Target, the PRD domain of Staphylococcus aureus GlcT: IADDNVLQVIIDSLNFISNTAMNVDSKQLVVSLTDHIIFAYKRLKQNQVISNPFVMETMQLYSDAYHIAKQVIDQLNAALDVHFPEDEIGFIALHIASNTEDLSM

Starting antibody Fv: VH: EVQLVQSGAEVKKPGSSVKVSCKASGGSFKNTQFSWVRQAPGQGLEWMGAILPVLGKTNYAQKFQGRVTITADESTSTAYMELSSLRSEDTAVYYCARTLLSGSLRAYWGQGTLVTVSS VL: NFMLTQPHSVSESPGKTVTISCTRSSGERKPGPVQWYQQRPGSAPTTVIYENNIRRSGVPDRFSGSIDSSSNSASLTISGLKTEDEADYYCQSRESSYVGIVFGGGTKLTVL

In silico complex, binder last:
């Protein structure tokens, strides 16, 4: 589904999150976020999208996860030479938030 | 590895309510979307609504707005669907379905719960 | 806010190939990916294809999915038909919110 270059970029992003976020369940996050990024990239290449109507609510409720997610998106865009829509910051933030016991950082 | 186990069949009288449970195992409970889908005898699949536990957000199909309540309990990894003011037309198999939070969109289905509404 | 239209039924002989179409009523927004479910009588639906063309683990490679943006449609193709393929097939996509789900009406596949 994904080539070695895309997988390495995903690994780098996961390491960034692990080094930056507190109280992350790394095993669960590896599974969920890898799956998400692979398919988000695949959809982008196929000119398909999934809209995220909860970006503002996510930023308000999970602001730390949101800011980490924005940095991850910037890294992904640079490494993969693409432009993910802002909706993806929200999705990545929700994946981070879902895999922390208490992301009140 | 993802499994969804639903509560058992129920027989209900018109006007009553039913609450169906869906216990999830495998993966993180919070980073998924739980949908409830029903199928009346001989009919197609009908989406009723969903919950996104990480935000506590629910969304209901307009047909069921006001009669359906979908909830989730993270501590027991269980999603619930309650349908009130039951009618004979609500006789159906009720399925829960789980997808990753915007990931592969691969759905995992529970085994179904038959709800029979008869007097 | 869109509909997915499938033929009500299709039939074909064992060993042949069948294609089940799924046509989206609106072409004004970027489409979401399409999933395909198989439902045998008395059983829960199971995913056979997701993300347009990815087979679920354990699904034979004679099942394939495709999309055609020019006709705003998706297709499930089953080659080398077997009698065990006789089932109802549903396509599915999402509406404007990733929370909402739209199913096609279902197609009954008969293997003669």
């Amino acid at each position: 589904i994904a080539d070695d270059n895309v997988l390495q970029v995903i690994i780098d992003s996961l390491n960034f999150i692990s080094n930056t976020a507190m109280n992350v369940d790394s095993k669960q996050l590896v599974v969920s976020l890898t799956d998400h990024i692979i398919f988000a990239y695949k959809r982008l290449k196929q000119n398909q999208v999934i809209s995220n109507p909860f970006v503002m609510e996510t930023m308000q409720l999970y602001s730390d996860a949101y800011h980490i997610a924005k940095q991850v998106i910037d890294q992904l865009n640079a490494a993969l030479d693409v432009h993910f829509p802002e909706d993806e910051i929200g999705f990545i933030a929700l994946h981070i938030a879902s895999n922390t016991e208490d992301l009140s950082m | 590895e993802v499994q969804l186990v639903q509560s058992g069949a129920e027989v209900k009288k018109p006007g009553s309510s039913v609450k169906v449970s869906c216990k999830a195992s495998g993966g993180s409970f919070k980073n998924t979307q739980f949908s409830w889908v029903r199928q009346a005898p001989g009919q197609g699949l009908e989406w009723m609504g969903a919950i996104l536990p990480v935000l506590g957000k629910t969304n209901y199909a307009q047909k069921f707005q006001g009669r359906v309540t979908i909830t989730a309990d993270e501590s027991t990894s269980t999603a619930y669907m309650e349908l009130s003011s039951l009618r004979s037309e609500d006789t159906a198999v009720y399925y829960c379905a789980r997808t990753l939070l915007s990931g592969s969109l691969r759905a995992y289905w529970g085994q179904g719960t038959l709800v029979t509404v008869s007097s | 806010n869109f509909m997915l239209t499938q033929p009500h039924s299709v039939s074909e002989s064992p060993g042949k190939t069948v294609t089940i179409s799924c046509t989206r009523s609106s072409g004004e927004r970027k489409p979401g990916p399409v999933q395909w479910y198989q439902q045998r009588p008395g059983s829960a639906p199971t995913t056979v294809i997701y993300e347009n063309n990815i087979r679920r683990s354990g699904v034979p490679d004679r099942f394939s999915g495709s999309i055609d943006s020019s006709s705003n449609s998706a297709s499930l193709t089953i080659s080398g038909l077997k009698t065990e393929d006789e089932a109802d097939y549903y396509c599915q996509s999402r509406e404007s919110s990733y929370v909402g789900i739209v199913f096609g009406g279902g197609t009954k596949l008969t293997v003669l």

The site is largely helical. It offers a hydrophobic patch (Phe54, Tyr62, Phe91, Leu94), a polar stretch (Asp35, His36), a basic pair near Phe39 (Lys42, Arg43) and a loop running from Asn47 to Phe54. Binder residues carry H: or L: for the heavy or light chain and are numbered sequentially along it; unprefixed residues are the target's. Every structure and effect here is predicted, and none is measured.

## Round 1: Both second loops

The substitutions are H:valine 54 to glutamate, L:proline 31 to phenylalanine and L:asparagine 52 to tryptophan. The valine rests on Tyr62 and Leu94, the proline grazes the target loop, and the asparagine hydrogen-bonds to Gln46 and Gln48.

The modelled interaction gets far weaker, and no reliable pose emerges. A charge against the hydrophobic patch or the added bulk could be responsible.

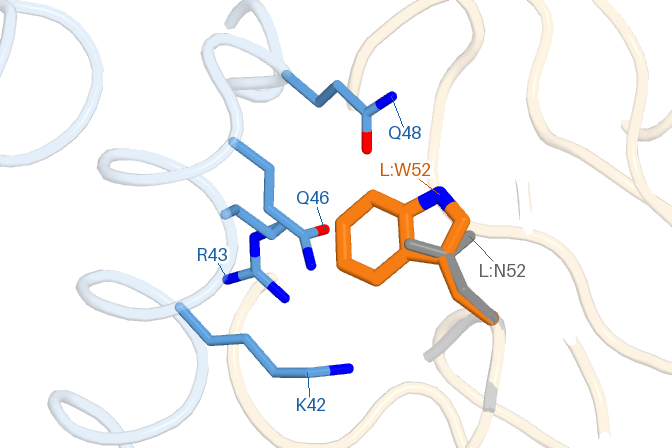
L:asparagine 52 (gray, old) to tryptophan (orange, new), with the target's Lys42, Gln46 and Gln48 in blue. The close-ups each come from a single predicted structure, whose polar contacts are dashed; the text follows the consensus of the predictions, so the two can differ.

## Round 2: CDR-L1 and CDR-L3

L:glycine 32 to asparagine accompanies L:arginine 94 to glutamine. The glycine skims Gln48 and Val49, while the arginine has no lasting contact.

The pair is predicted to be neutral and is not kept. A new backbone hydrogen bond from L:Asn32 to Gln48 may be offset by looser CDR-H2 contact with Tyr62 and Leu94.

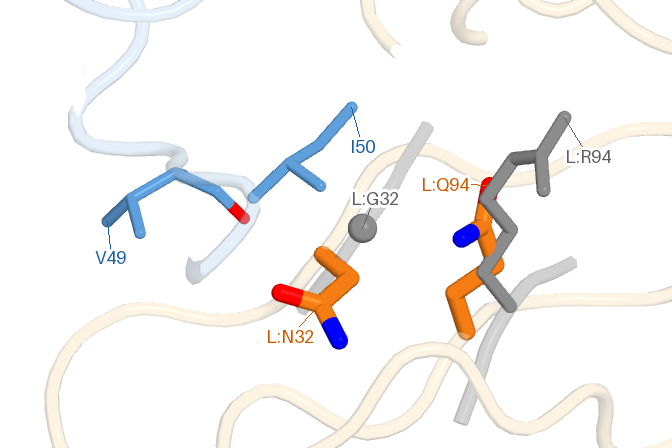
L:glycine 32 to asparagine and L:arginine 94 to glutamine, with Val49 and Ile50.

## Round 3: Two asparagines

H:asparagine 31 to histidine alters a residue brushing Ser98 and Asn99. L:asparagine 53 to tyrosine replaces a hydrogen-bond partner of Lys42.

The modelled interaction weakens. The histidine bonds to Ser98 and the tyrosine to Gln46, which apparently fails to repay the lost Lys42 bond and reduced CDR-H2 packing.

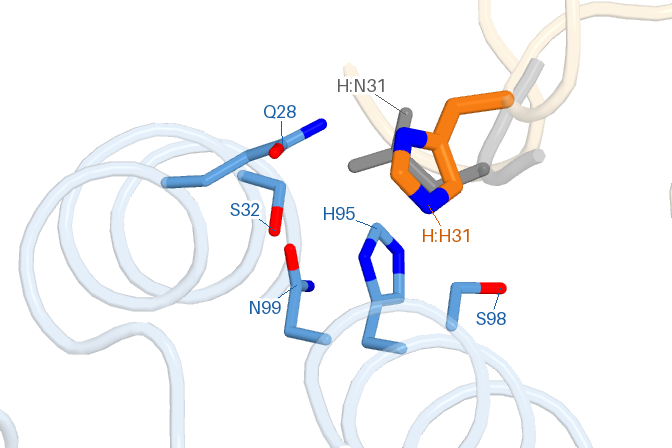
H:asparagine 31 to histidine, near His95, Ser98 and Asn99.

## Round 4: Small polar side chains

This round combines H:glycine 103 to serine, where the backbone bonds to Arg43, with L:asparagine 52 to aspartate, facing Gln46 and Gln48.

The prediction is strongly deleterious. The serine adds hydrogen bonds to His36 and Ala40, but the aspartate keeps only Gln48, and neighbouring bonds to Asp35 and Lys42 disappear. New bonds may not compensate for disturbing a loop shaped around glycine.

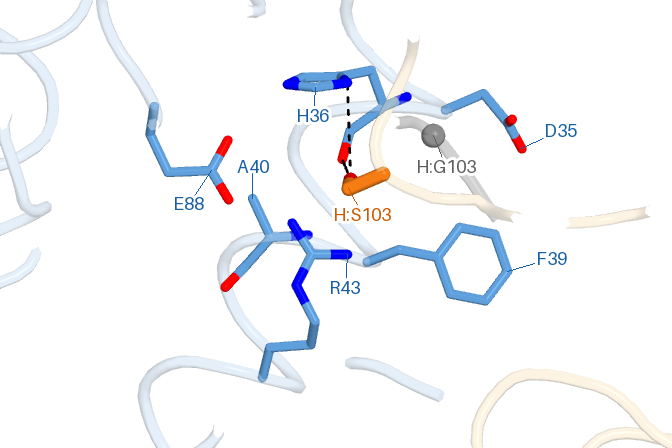
H:glycine 103 to serine, among Asp35, His36, Ala40 and Arg43.

## Round 5: CDR-H1 and CDR-L3

H:threonine 32 to tyrosine comes with L:valine 99 to histidine. Only the valine holds a contact, against Phe54.

The modelled interaction gets slightly stronger, and this design replaces the start as the current lead. Neither new residue steadily engages the target, so the contacts do not explain the gain.

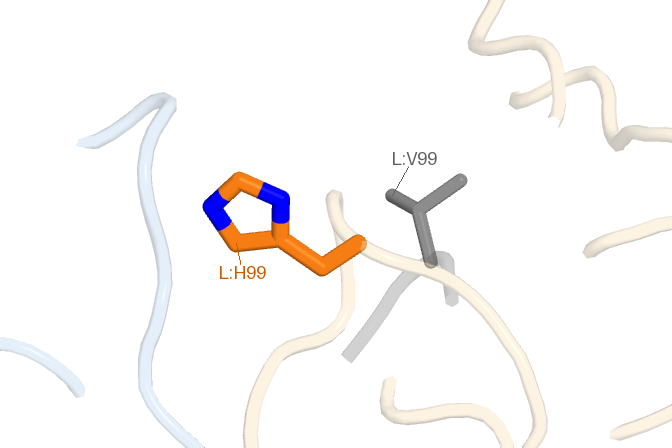
L:valine 99 to histidine, with the old binder laid onto the new pose and no target residue close enough to draw.

## Round 6: CDR-H1 and CDR-H2

H:lysine 30 to leucine and H:leucine 52 to phenylalanine change residues lying against Ser98 and Phe54, respectively.

Together they are predicted to be highly deleterious, leaving the binder's placement uncertain. The larger ring may fit poorly beside Phe54, though losing the lysine could also matter.

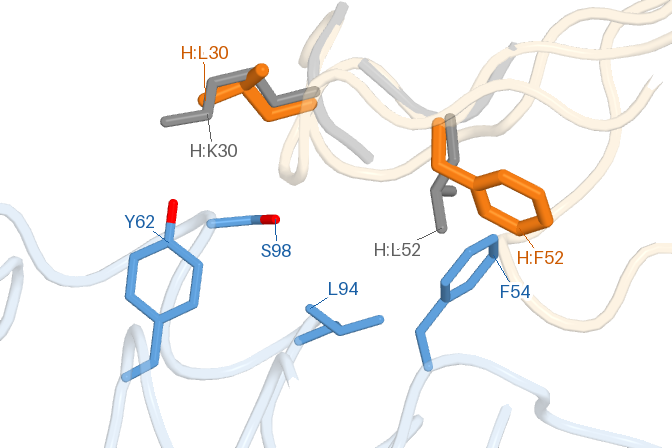
H:lysine 30 to leucine and H:leucine 52 to phenylalanine, with Phe54 and Ser98.

## Round 7: Around Ile50

H:serine 102 to valine joins L:proline 33 to tryptophan. Both original residues touch Ile50; the serine also meets Phe91, and the proline Arg43.

A much weaker modelled interaction follows, without a dependable pose. This central region probably has little room for larger side chains.

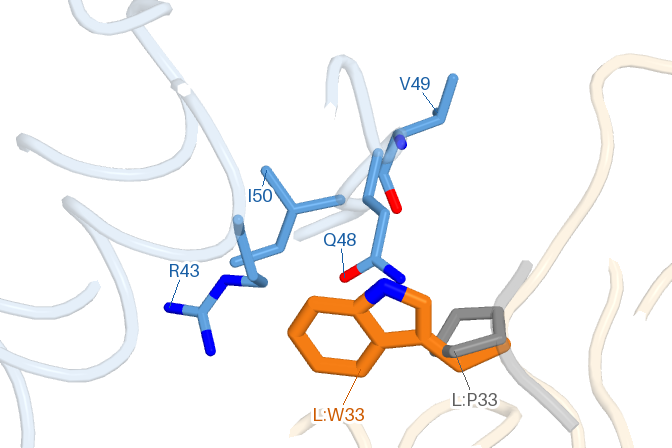
L:proline 33 to tryptophan near Arg43 and Ile50, with the old binder overlaid on the new pose.

## Round 8: Hydrophobic side chains

The substitutions are H:valine 54 to phenylalanine, H:serine 104 to phenylalanine and L:asparagine 52 to leucine. In the current lead, the valine touches Tyr62, Leu94 and Ser98, the serine has no stable partner, and the asparagine bonds to Gln46 and Gln48.

The predicted effect is neutral, so the lead stands. H:Phe54 meets Tyr62, Ala97 and Ser98, L:Leu52 meets Phe39, Lys42 and Gln46, and H:Phe104 stays unengaged. The new packing seems to balance lost hydrogen bonds and lost H:Leu101 contacts.

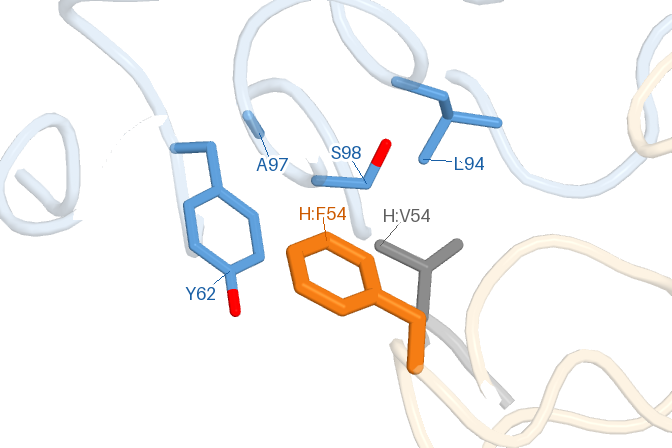
H:valine 54 to phenylalanine, with Tyr62, Leu94, Ala97 and Ser98.

## Round 9: Similar-sized replacements

H:leucine 101 to isoleucine reshapes a side chain on Leu94 and His95. L:asparagine 53 to aspartate puts a charge on the residue bonded to Lys42.

The pair is predicted to be slightly beneficial and is carried forward. Isoleucine keeps the same partners, while aspartate forms a salt bridge with Lys42. That charge pairing is the likelier cause, though it is not tested alone.

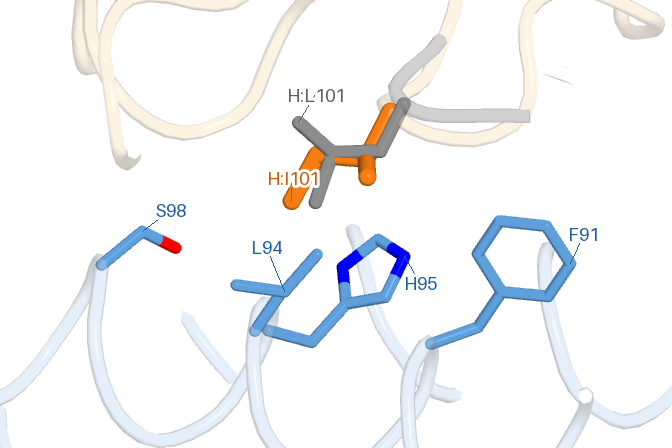
H:leucine 101 to isoleucine, beside Phe91, Leu94 and His95.

## Round 10: Facing Asp35 and Gln48

H:leucine 100 to lysine changes a residue resting on Asp35, and L:asparagine 52 to histidine changes the partner of Gln46 and Gln48.

The modelled interaction gets weaker, even though the lysine forms a salt bridge with Asp35. Histidine retains only Gln48, and bonds elsewhere to Asn99 and Val49 go. Stripping water from the lysine may cost more than its bridge returns.

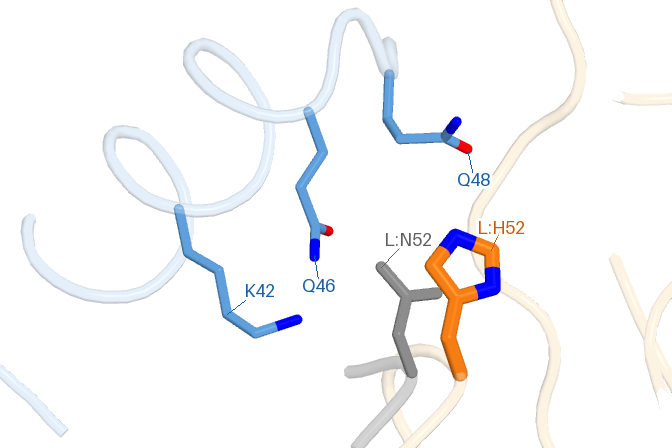
L:asparagine 52 to histidine, with Lys42, Gln46 and Gln48.

## Round 11: Both first loops

H:serine 28 to proline, H:asparagine 31 to arginine and L:glycine 32 to asparagine come together. The serine grazes Gln28 and Ser98, H:Asn31 bonds to Ser98 and Asn99, and the glycine backbone bonds to Gln48.

The set is predicted to be deleterious. The proline finds no steady partner, the arginine turns to Gln28, and L:Asn32 engages Ile50 and Ser51. Losing the Ser98 and Asn99 bonds, along with the H:Lys57 salt bridge to Glu57, plausibly outweighs these gains.

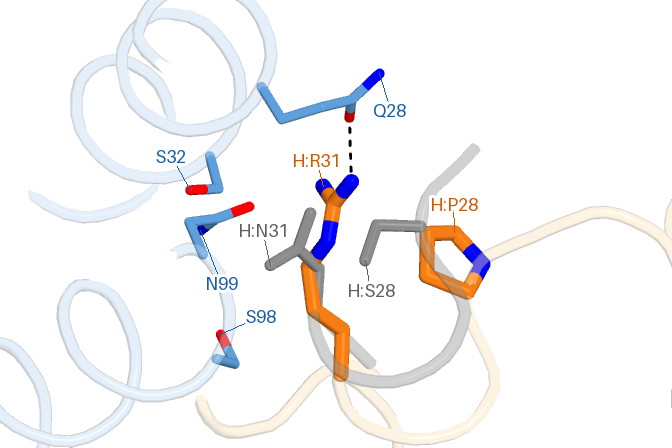
H:asparagine 31 to arginine and H:serine 28 to proline, with Gln28, Ser98 and Asn99.

## Round 12: Proline positions

H:serine 28 to proline returns, now with L:arginine 29 to isoleucine and L:proline 31 to lysine. The serine lightly touches Gln28 and Ser98, the arginine has no regular partner, and L:Pro31 shares a backbone hydrogen bond with Val49.

The modelled interaction gets stronger, and all three enter the current lead. H:Pro28 settles against Gln28, while the new light-chain residues only skim the target loop. CDR-H3 gains hydrogen bonds to His36, Arg43 and His95, suggesting an indirect benefit through better seating.

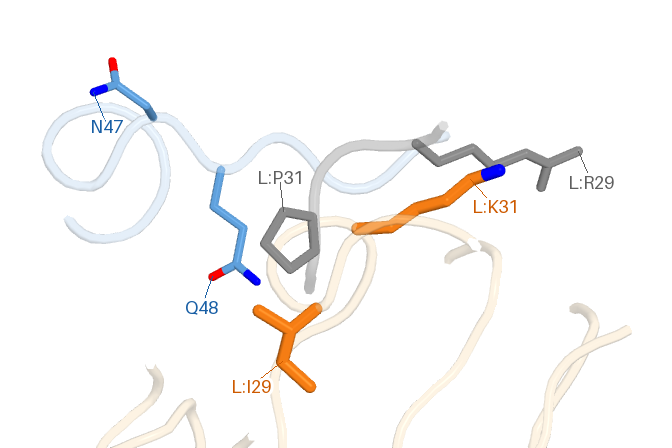
L:proline 31 to lysine and L:arginine 29 to isoleucine, near Asn47 and Gln48.

## Round 13: Both third loops

H:arginine 106 to asparagine is paired with L:tyrosine 98 to phenylalanine. The arginine just reaches Asp35, and the tyrosine lies against Pro53, Phe54 and Phe91.

The prediction is neutral, and neither is adopted. L:Phe98 keeps only Phe54 and H:Asn106 has no steady contact, so the tyrosine hydroxyl and arginine charge appear dispensable in this combination.

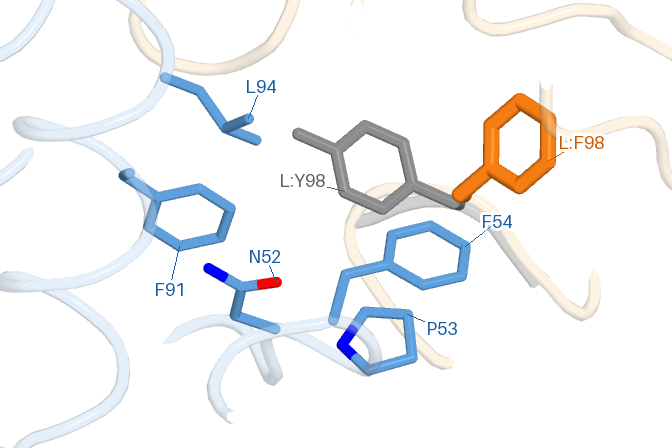
L:tyrosine 98 to phenylalanine, with Pro53, Phe54 and Phe91.

## Round 14: Along CDR-H3

The substitutions are H:leucine 100 to serine, H:glycine 103 to serine and H:serine 104 to isoleucine. The leucine touches Asp35, the glycine backbone bonds to His36 and Arg43, and H:Ser104 bonds to Asp35 while touching Phe39.

The modelled interaction weakens. All three positions lose steady contact, probably because the altered loop no longer presents its backbone to these polar residues.

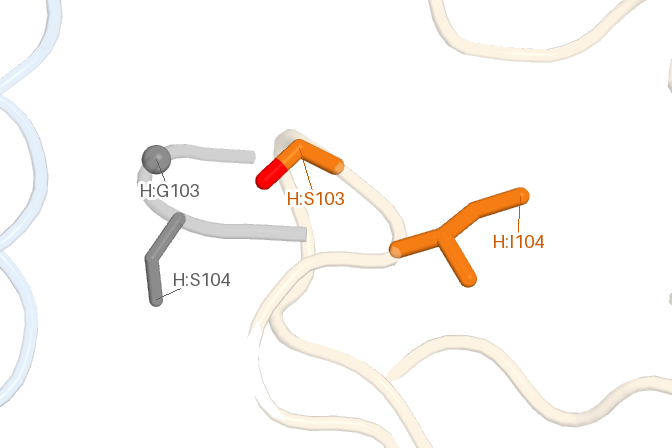
H:glycine 103 to serine and H:serine 104 to isoleucine, with the old binder overlaid on the new pose and no target residue within drawing range.

## Round 15: CDR-H2 and CDR-H3

H:leucine 52 to phenylalanine, against Phe54, is combined with H:arginine 106 to lysine, at the fringe of Asp35.

The predicted result is strongly deleterious. The new ring still meets Phe54, but contacts elsewhere with His36, Gln48 and His95 are lost, and H:Glu74 approaches the like-charged Glu101. Taken with round 6, this suggests that the ring displaces the binder.

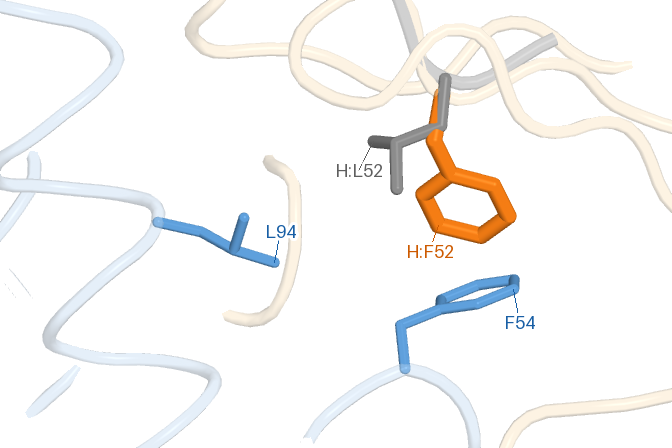
H:leucine 52 to phenylalanine, beside Phe54 and Leu94.

## Round 16: Rings at the periphery

H:arginine 106 to histidine and L:isoleucine 29 to tyrosine replace residues in glancing contact with Asp35 and Gln48, respectively.

The modelled interaction gets weaker. The tyrosine engages Gln48 and the histidine has no steady partner, while heavy-chain contacts with Tyr62, Asp35 and His36 drop away. The edge may be gaining at the centre's expense.

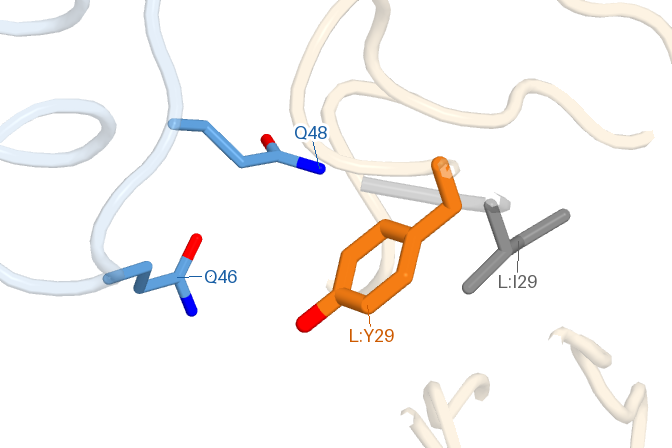
L:isoleucine 29 to tyrosine, near Gln46 and Gln48.

## Round 17: Facing Gln28 and Phe54

H:proline 28 to glutamine and H:lysine 57 to histidine alter residues resting on Gln28 and Phe54, respectively.

The pair is predicted to be neutral and is not retained. Both keep their partners and add hydrogen bonds, to Gln28 and Glu57, but losses at Tyr62, Asp35 and His36 may cancel the benefit.

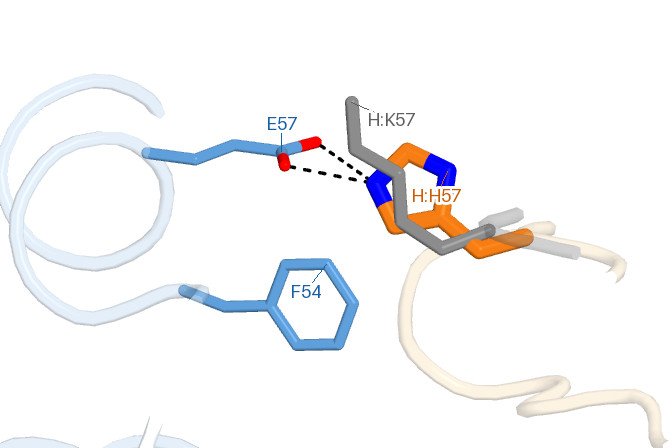
H:lysine 57 to histidine, with Phe54 and Glu57.

## The resulting design

The best design is the lead from round 12: VH: EVQLVQSGAEVKKPGSSVKVSCKASGGPFKNYQFSWVRQAPGQGLEWMGAILPVLGKTNYAQKFQGRVTITADESTSTAYMELSSLRSEDTAVYYCARTLISGSLRAYWGQGTLVTVSS VL: NFMLTQPHSVSESPGKTVTISCTRSSGEIKKGPVQWYQQRPGSAPTTVIYENDIRRSGVPDRFSGSIDSSSNSASLTISGLKTEDEADYYCQSRESSYHGIVFGGGTKLTVL

It carries H:Pro28, H:Tyr32, H:Ile101, L:Ile29, L:Lys31, L:Asp53 and L:His99. Its modelled interaction is far stronger than the start's, and its interface is confidently predicted.

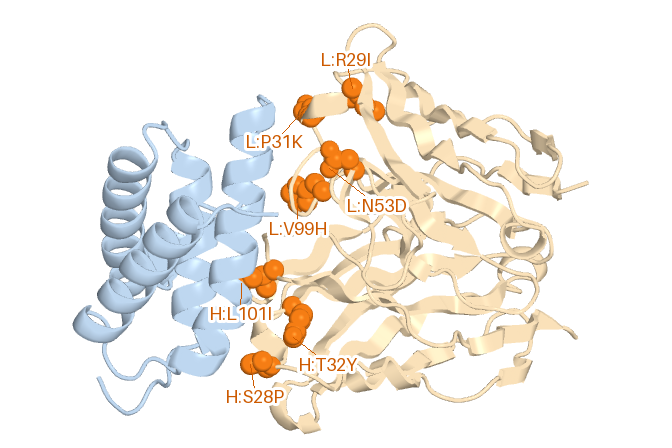
The final complex, with the target pale blue, the binder pale orange and substituted side chains as orange spheres.

## What this target wants

Every round changes several residues, so single-position preferences are inferences. On the hydrophobic patch, the predictions favor moderate aliphatic side chains at H:52, H:54, H:55 and H:101, with an aromatic at L:98. They favor small residues at H:102 to H:104, especially H:Gly103, so that this loop can hydrogen-bond to Asp35, His36 and Arg43. Acidic L:Glu51 and L:Asp53 complement Arg43 and Lys42, while the amides of H:Asn31 and L:Asn52 suit the polar edges at Ser98, Asn99 and Gln48.

The predictions disfavor designs carrying phenylalanine at H:52, glutamate at H:54, serine at H:103, tryptophan at L:33, larger residues at H:31 or polar replacements for H:Leu100. Added hydrogen bonds often bring no predicted gain when established contacts loosen in exchange.